The starting design is a nanobody modelled against a polymerase nucleotidyl transferase domain-containing protein from an Actinomycetes bacterium. Structures and outcomes here are all computed, with no binding measurements behind them.

Target: MDAAIVVGLQKAKAAFPGADLIVFGSQARGSLRPGSDLDVCALFPTLTKDAFELAYDVSTEIHRHLDLALDVVVCDRQQFNARSQETWTLEYQIRAEGVIV

Starting nanobody: QVQLQESGGGLVQPGGSLRLSCAASGSNFEKLPYGWYRQAPGKQRELVAAILSLGARIYADSVKGRFTISRDNAKNTVYLQMNSLKPEDTAVYYCTARDTTTKETYWGQGTQVTVSS

Backbone model:
């Protein structure tokens, strides 16, 4: 994964204490094609406000540091841990291939 | 103030597709983030997808890779393309627009999506 992407995401993560940003999809697999989105899971210990507001805040902060097309998924840690046990879930895919920033 | 009208719901078989449309009227269509929420019987309303004014897209984990949100500024319309539909996607789908500064949320009346054999 591009070093500028890692640095930009680390800067964005600093605004969200206790959260992890996890890159998944084509960037995580190293199979990025031109025009592909950056897929990010924002994993919070608990959702302290509406998922839309959290995703909006995360997306906005990432865009302060990176000029890339962006898709964001927001999860709480308990739900992520439970759902990542099932092979058919997105959380399983993120656990298996995701790059924690 | 923004007014929202959903369309495109209906009955579809598992594995099928539907495209929901949300026609927006009022000022500042291009400047607002838009979203789709859904509510299944006996469940709380949940965010499905959203598209921000700068183009970032947000998806619930359960729909990522199957649903795509988009907007057409020339038609003042937001779309939700729903592919690979499952029975658990059965719900009333609501279009929303949100002023994140004032935290006001504008809601459509909803459109029913039913995924059943």
């Amino acid at each position: 994964m591009d070093a500028a992407i890692v640095v930009g995401l680390q800067k964005a993560k600093a605004a969200f204490p206790g959260a992890d940003l996890i890159v998944f999809g084509s960037q995580a697999r190293g199979s990025l094609r031109p025009g592909s989105d950056l897929d990010v899971c924002a994993l919070f210990p608990t959702l302290t406000k509406d998922a839309f507001e959290l995703a909006y805040d995360v997306s906005t902060e990432i865009h302060r540091h990176l000029d890339l097309a962006l898709d964001v998924v927001v999860c709480d840690r308990q739900q992520f841990n439970a759902r990542s046990q099932e092979t058919w879930t997105l959380e399983y895919q993120i656990r298996a291939e995701g790059v924690i920033v | 103030q923004v007014q929202l009208q959903e369309s495109g719901g209906g009955l579809v078989q598992p594995g099928g597709s539907l495209r929901l449309s949300c026609a927006a009227s009022g000022s500042n269509f291009e400047k607002l983030p838009y979203g789709w929420y859904r509510q299944a019987p006996g469940k709380q309303r949940e965010l499905v997808a959203a598209i921000l004014s700068l183009g970032a897209r947000i998806y619930a984990d359960s729909v990522k890779g199957r649903f795509t949100i988009s907007r057409d500024n020339a038609k003042n319309t937001v779309y939700l393309q729903m592919n690979s539909l499952k029975p658990e996607d059965t719900a009333v789908y609501y279009c929303t627009a949100r002023d994140t500064t004032t935290k006001e949320t504008y809601w459509g009346q909803g459109t029913q999506v039913t995924v059943s054999s």

Numbering runs sequentially along each chain, without an antibody scheme. The binder's CDR2 lies alongside a target strand, where its Arg57 and Tyr59 form backbone hydrogen bonds with target Leu70 and Val72. Framework, CDR2 and CDR3 side chains gather around Phe52 and Tyr56 on a target helix, and salt bridges flank these contacts. Each candidate carries binder mutations and is compared with the parent, the best design so far.

## Candidate 1

What does R57T do? Besides its backbone bonds, binder Arg57 forms salt bridges with target Asp37 and Asp71.

Result: The candidate comes out far behind in the prediction, with no reliable placement on the target. Threonine is short and neutral, so it probably leaves both aspartates without this partner.

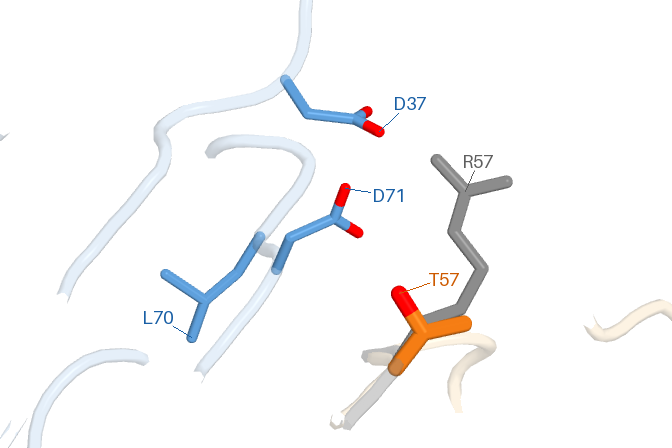
R57T overlaid on the parent's pose near target Asp37, Leu70 and Asp71, with the old side chain gray, the new one orange and target residues blue. The close-ups each come from a single predicted structure, whose polar contacts are dashed; some don't hold up in repeat predictions, and the text doesn't count them.

## Candidate 2

How does Y59D fare? Binder Tyr59 rests against target Asp71 and bonds through its backbone to target Val72.

Result: The prediction puts it far behind, and its position is uncertain. A likely reason is that the ring gives way to a negative charge beside an already acidic target residue.

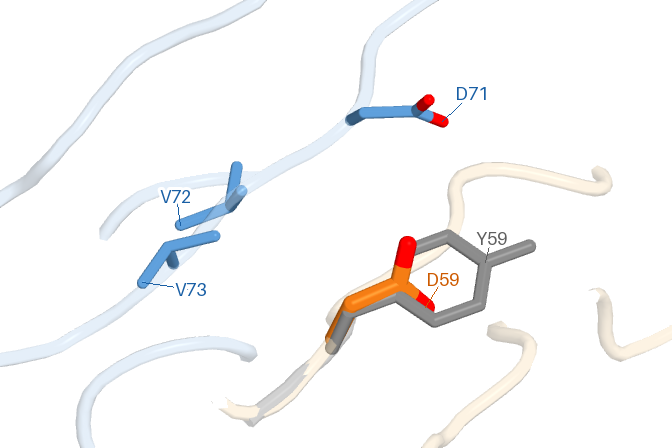
Y59D overlaid on the parent's pose near target Asp71, Val72 and Val73.

## Candidate 3

What about Y59S, which trades the same ring over target Asp71 for a small, neutral side chain?

Result: It comes out behind, again without a dependable pose. Serine adds no charge, which suggests that losing the ring is itself costly.

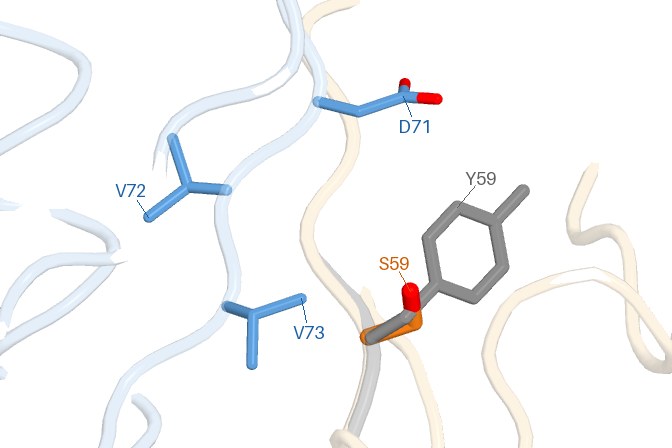
Y59S overlaid on the parent's pose near target Asp71, Val72 and Val73.

## Candidate 4

How does P33A+R57T+R98L compare? Binder Pro33 grazes target Phe52 and Tyr56, Arg57 pairs with target Asp37 and Asp71, and Arg98 leans on target Phe52 while pairing with Glu53.

Result: The trio lands far behind, with no clear docking. R57T alone already does this, so the other mutations cannot be judged.

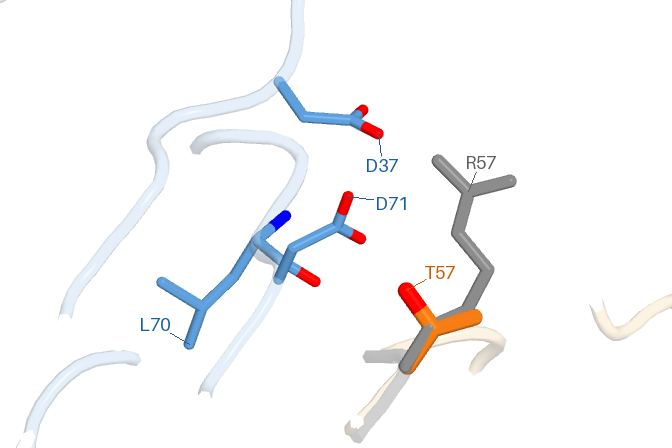
R57T overlaid on the parent's pose beside target Asp37, Leu70 and Asp71.

## Candidate 5

What follows from L52R? Binder Leu52 nestles against target Phe52 and Tyr56.

Result: This one comes out behind in the prediction and has no trustworthy pose. A long, charged side chain probably suits this aromatic patch less well than a compact hydrophobic one.

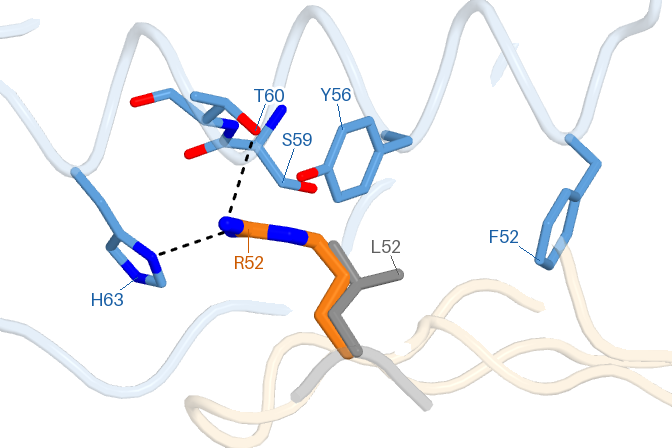
L52R with target Phe52, Tyr56, Ser59, Thr60 and His63.

## Candidate 6

What happens with P33A+G55R+T105K? Binder Pro33 only brushes target Phe52 and Tyr56, while Gly55 and Thr105 have no lasting target contact.

Result: The candidate comes out far ahead in the prediction and becomes the parent. Binder Arg55 lies against target Ala69 and adds a backbone hydrogen bond to target Leu70, although binder Ala56 loosens its contact there. Binder Ala33 and Lys105 just reach target Phe52 and Glu53, respectively. Longer backbone pairing may explain the gain, but no mutation is isolated.

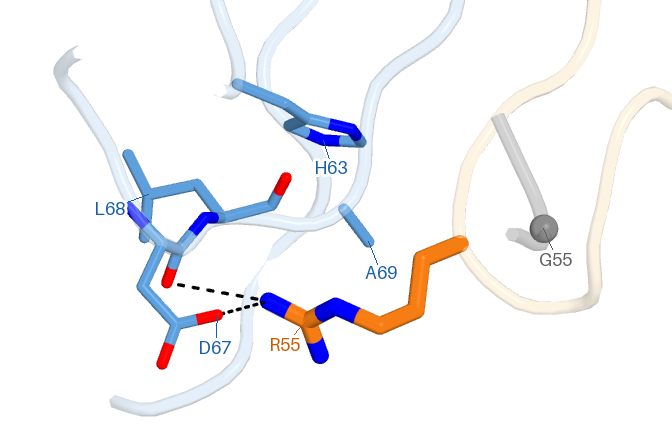
G55R with target His63, Asp67, Leu68 and Ala69.

## Candidate 7

Where does A56G+I58V+R98Y land? Binder Ala56 skims target His63 and Leu70, Ile58 touches target Phe52 and Ala55, and Arg98 meets target Phe52 and Glu53.

Result: It falls behind the parent. Binder Gly56 stays peripheral, Val58 keeps only target Ala55, and Tyr98 touches both former partners without a salt bridge. Binder Ala33, Tyr37 and Thr96 close in on target Phe52. The lost charge pair may outweigh this, though the blame cannot be divided here.

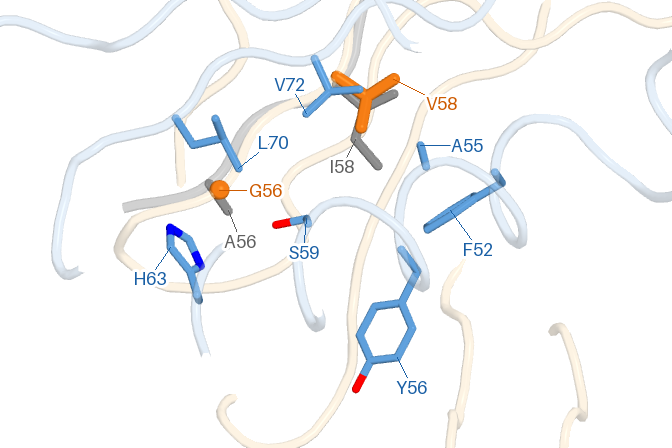
I58V and A56G with target Phe52, Ala55, Tyr56, Ser59, His63, Leu70 and Val72.

## Candidate 8

What does A56G do alone, given binder Ala56's light contact with target His63 and Leu70?

Result: The prediction places it far behind. Glycine still skims both residues, plus target Ser59, so contacts do not explain the drop. Its flexibility may unsettle the neighbouring backbone pairing.

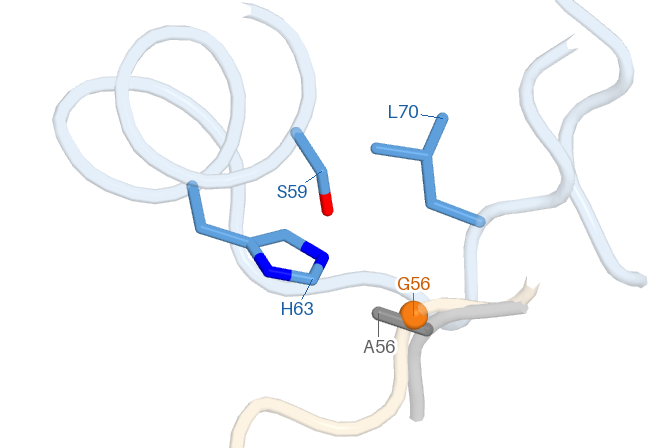
A56G with target Ser59, His63 and Leu70.

## Candidate 9

How does Y59M compare, with a flexible hydrophobic chain replacing the binder ring that covers target Asp71?

Result: Methionine comes out behind. The backbone bond to target Val72 survives, but the Asp71 contact goes, and binder Lys64 loses target Val73. The flat ring seems to provide a fit that hydrophobicity alone does not.

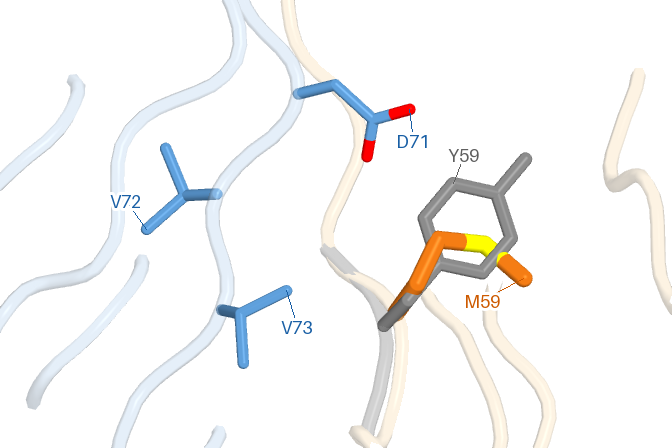
Y59M with target Asp71, Val72 and Val73.

## Candidate 10

What comes of L52P+I58D+Y59N? Binder Leu52 contacts target Phe52 and Tyr56, Ile58 contacts target Phe52 and Ala55, and Tyr59 meets target Asp71 and Val72.

Result: The set ends far behind, with no settled pose. Proline constrains the backbone, aspartate brings charge to a hydrophobic spot, and asparagine removes the ring. Any of these could contribute.

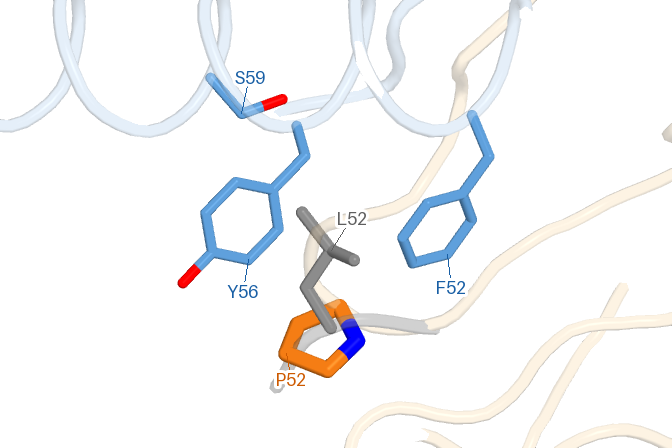
L52P overlaid on the parent's pose near target Phe52, Tyr56 and Ser59.

## Candidate 11

And R57L+R98P+T100D? In this parent, binder Arg57 lies along target Leu70, Asp71 and Val72, Arg98 meets target Phe52 and Glu53, and Thr100 touches target Tyr56.

Result: Far behind is where the prediction leaves it, with its placement unresolved. Removing two positive charges and adding a negative one plausibly clashes with this acidic surface.

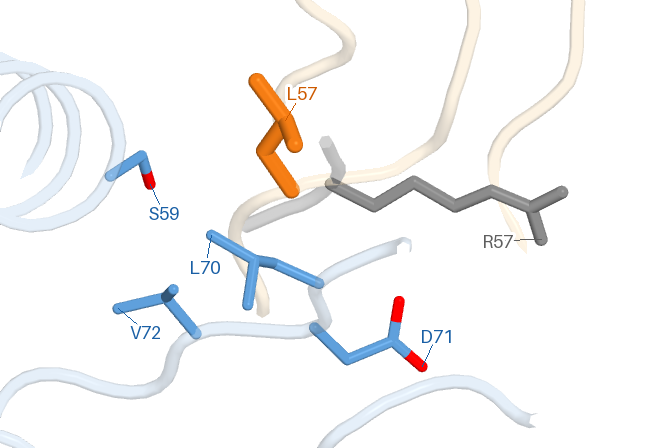
R57L overlaid on the parent's pose near target Ser59, Leu70, Asp71 and Val72.

## Candidate 12

What is the effect of A50L? Binder Ala50 sits directly against target Phe52.

Result: It comes out far behind. Leucine keeps that contact, and binder Ala33 and Ile58 gain target Phe52 and Val72, respectively. However, binder Leu47 loses target Phe52 and Tyr59 loses target Asp71. The extra bulk probably shifts a snug interface.

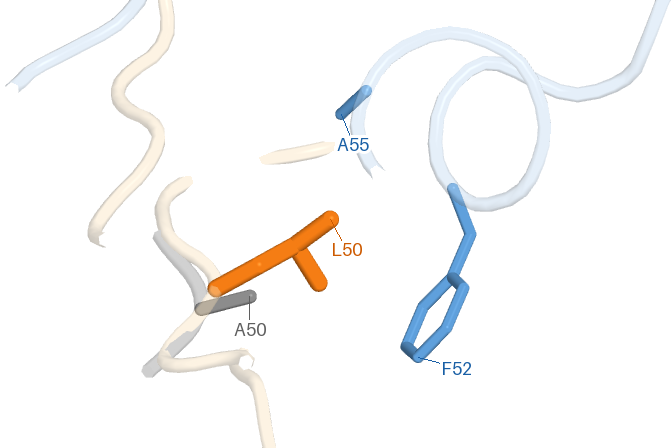
A50L with target Phe52 and Ala55.

## Candidate 13

What does T101D change? Binder Thr101, in CDR3, has no consistent contact with the target.

Result: The mutation comes out ahead in the prediction and is carried forward. Asp101 makes no consistent contact either, so the interface offers no explanation. An effect on the loop's shape is possible.

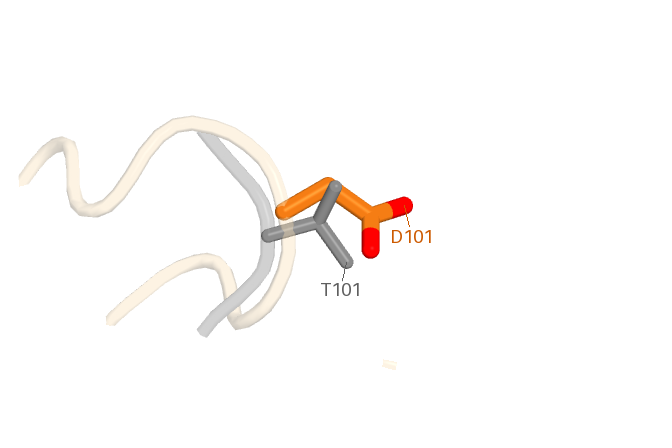
T101D, with no target residue close enough to be drawn.

## Candidate 14

How does R98Y fare alone? Binder Arg98 leans on target Phe52 and forms a salt bridge with target Glu53.

Result: It drops far behind the new parent. Tyrosine touches both residues but cannot pair charges. Binder Ala33, Leu52 and Ile58 gain contacts, while Tyr59 loses target Asp71 and Lys64 loses target Val73. The missing salt bridge and shifted fit are the likely costs.

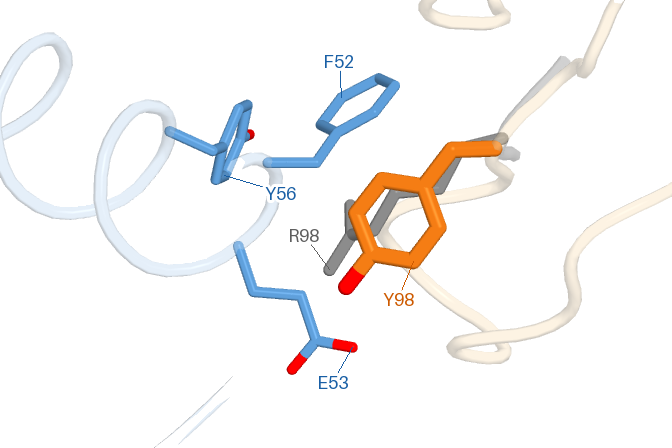
R98Y with target Phe52, Glu53 and Tyr56.

## Candidate 15

What about I58V alone? Binder Ile58 now rests against target Ala55.

Result: The prediction puts it ahead, making it the parent. Valine touches both target Ala55 and Val72. Binder Ala33, Tyr37 and Leu52 gain contacts with target Phe52, Asp50 and Ala55, respectively, though binder Arg55 loses a hydrogen bond to target Asp67's backbone. One less carbon may let the surfaces settle closer.

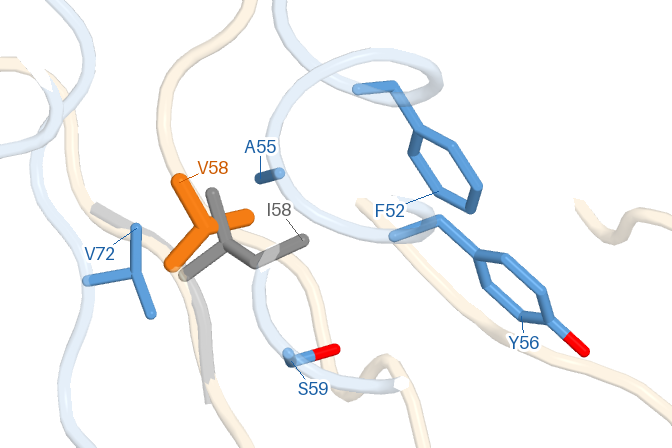
I58V with target Phe52, Ala55, Tyr56, Ser59 and Val72.

## Candidate 16

Where does L52W+S53V+R57K stand? Binder Leu52 contacts target Phe52, Ala55 and Tyr56, Ser53 grazes target His63, and Arg57 pairs with target Asp37 and Asp71.

Result: It comes out far behind and lacks a convincing pose. Tryptophan may crowd the helix, or lysine may fail to span both aspartates, but the mutations cannot be separated.

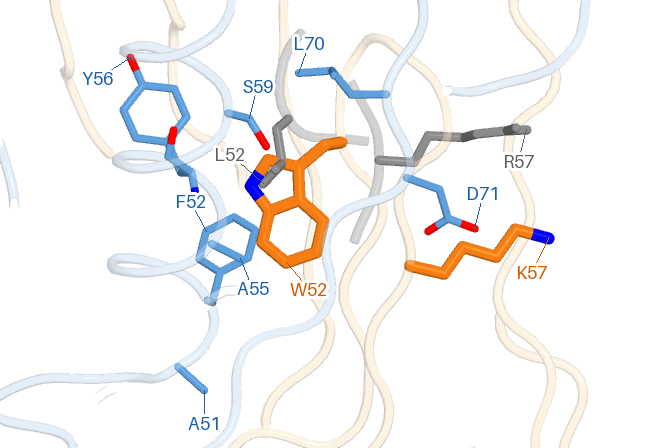
L52W and R57K with target Ala51, Phe52, Ala55, Tyr56, Ser59, Leu70 and Asp71.

## Candidate 17

What does A33E bring? Binder Ala33 now sits against target Phe52.

Result: The candidate trails the parent in the prediction. Glutamate touches target Tyr56 instead, and binder Leu52 loses target Ala55. A larger, charged side chain probably disturbs this hydrophobic cluster.

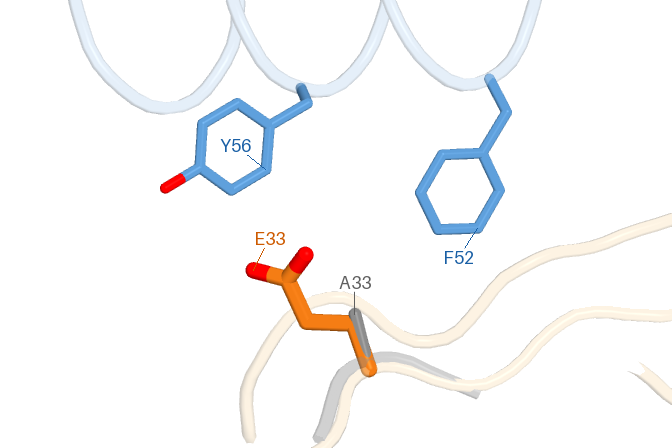
A33E with target Phe52 and Tyr56.

## Candidate 18

What happens with Y59G, which removes the binder side chain lying over target Asp71?

Result: It comes out far behind. The backbone bond to target Val72 remains and binder Arg55 gains contact with target Asp67, but position 59 no longer covers Asp71. Lost packing and a looser backbone probably both matter.

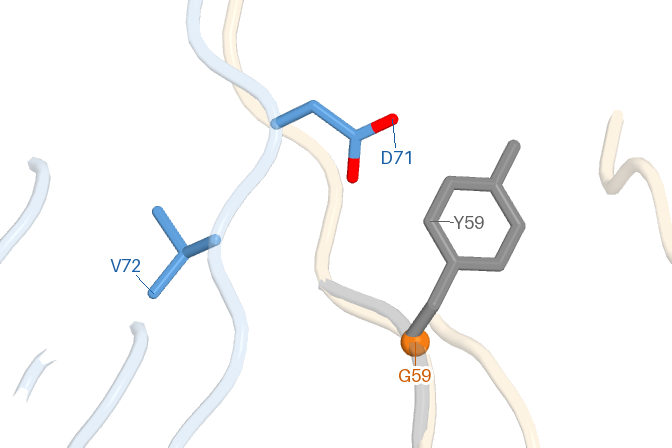
Y59G with target Asp71 and Val72.

## Candidate 19

How does R98K compare? Binder Arg98 lies against target Phe52 and Glu53, forming a salt bridge with the latter.

Result: The two come out about level in the prediction, and the parent stays. Lysine keeps the Phe52 contact and the salt bridge, suggesting that a long, positive side chain is what counts.

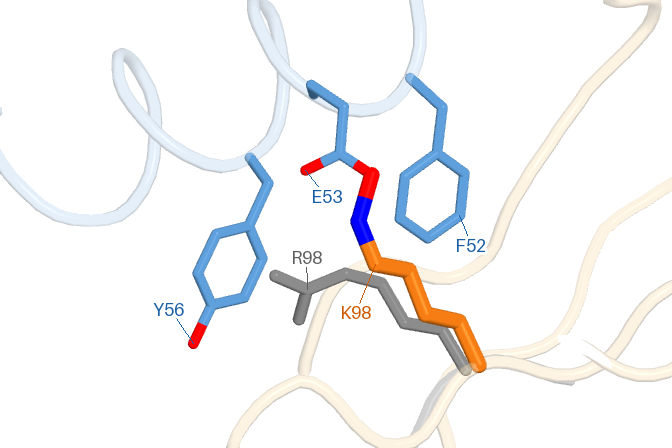
R98K with target Phe52, Glu53 and Tyr56.

## The overall best

Candidate 15, carrying P33A+G55R+I58V+T101D+T105K, comes out far ahead of the start, with a confidently predicted interface.

Final nanobody: QVQLQESGGGLVQPGGSLRLSCAASGSNFEKLAYGWYRQAPGKQRELVAAILSLRARVYADSVKGRFTISRDNAKNTVYLQMNSLKPEDTAVYYCTARDTDTKEKYWGQGTQVTVSS

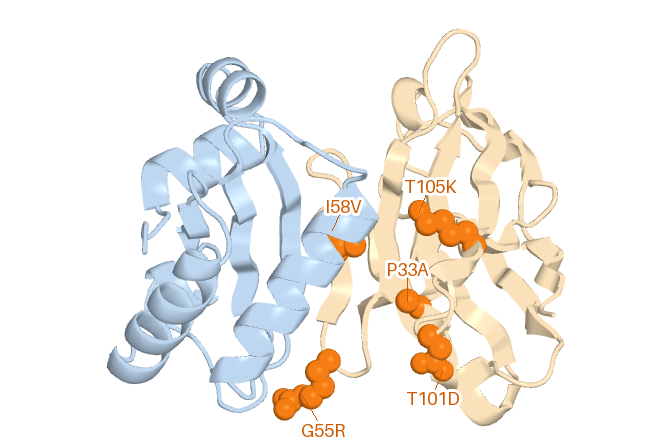
The final complex, with the target pale blue, the binder pale orange and side chains that differ from the start as orange spheres.

## What does this target want?

The predictions favor backbone pairing between binder positions 55, 57 and 59 and target Leu70 and Val72, with alanine over glycine at 56 and tyrosine at 59 covering target Asp71.

They also favor compact hydrophobic side chains against the helix bearing target Phe52, Ala55 and Tyr56: binder Ala33, Ala50, Leu52 and Val58, supported by Tyr37 and Leu47.

Positive charges suit the surrounding acids. Binder Arg57 pairs with target Asp37 and Asp71, and either arginine or lysine at 98 pairs with target Glu53. In the final model, binder Arg55 also pairs with target Asp67, and binder Lys64 with target Asp39 and Asp71, though neither is tested alone.

The predictions discourage extra bulk at binder position 50, glutamate at 33, arginine at 52, losing the ring at 59, and neutral replacements at 57 or 98. Added contacts do not reliably help when those charge pairs or the fit along the strand are lost.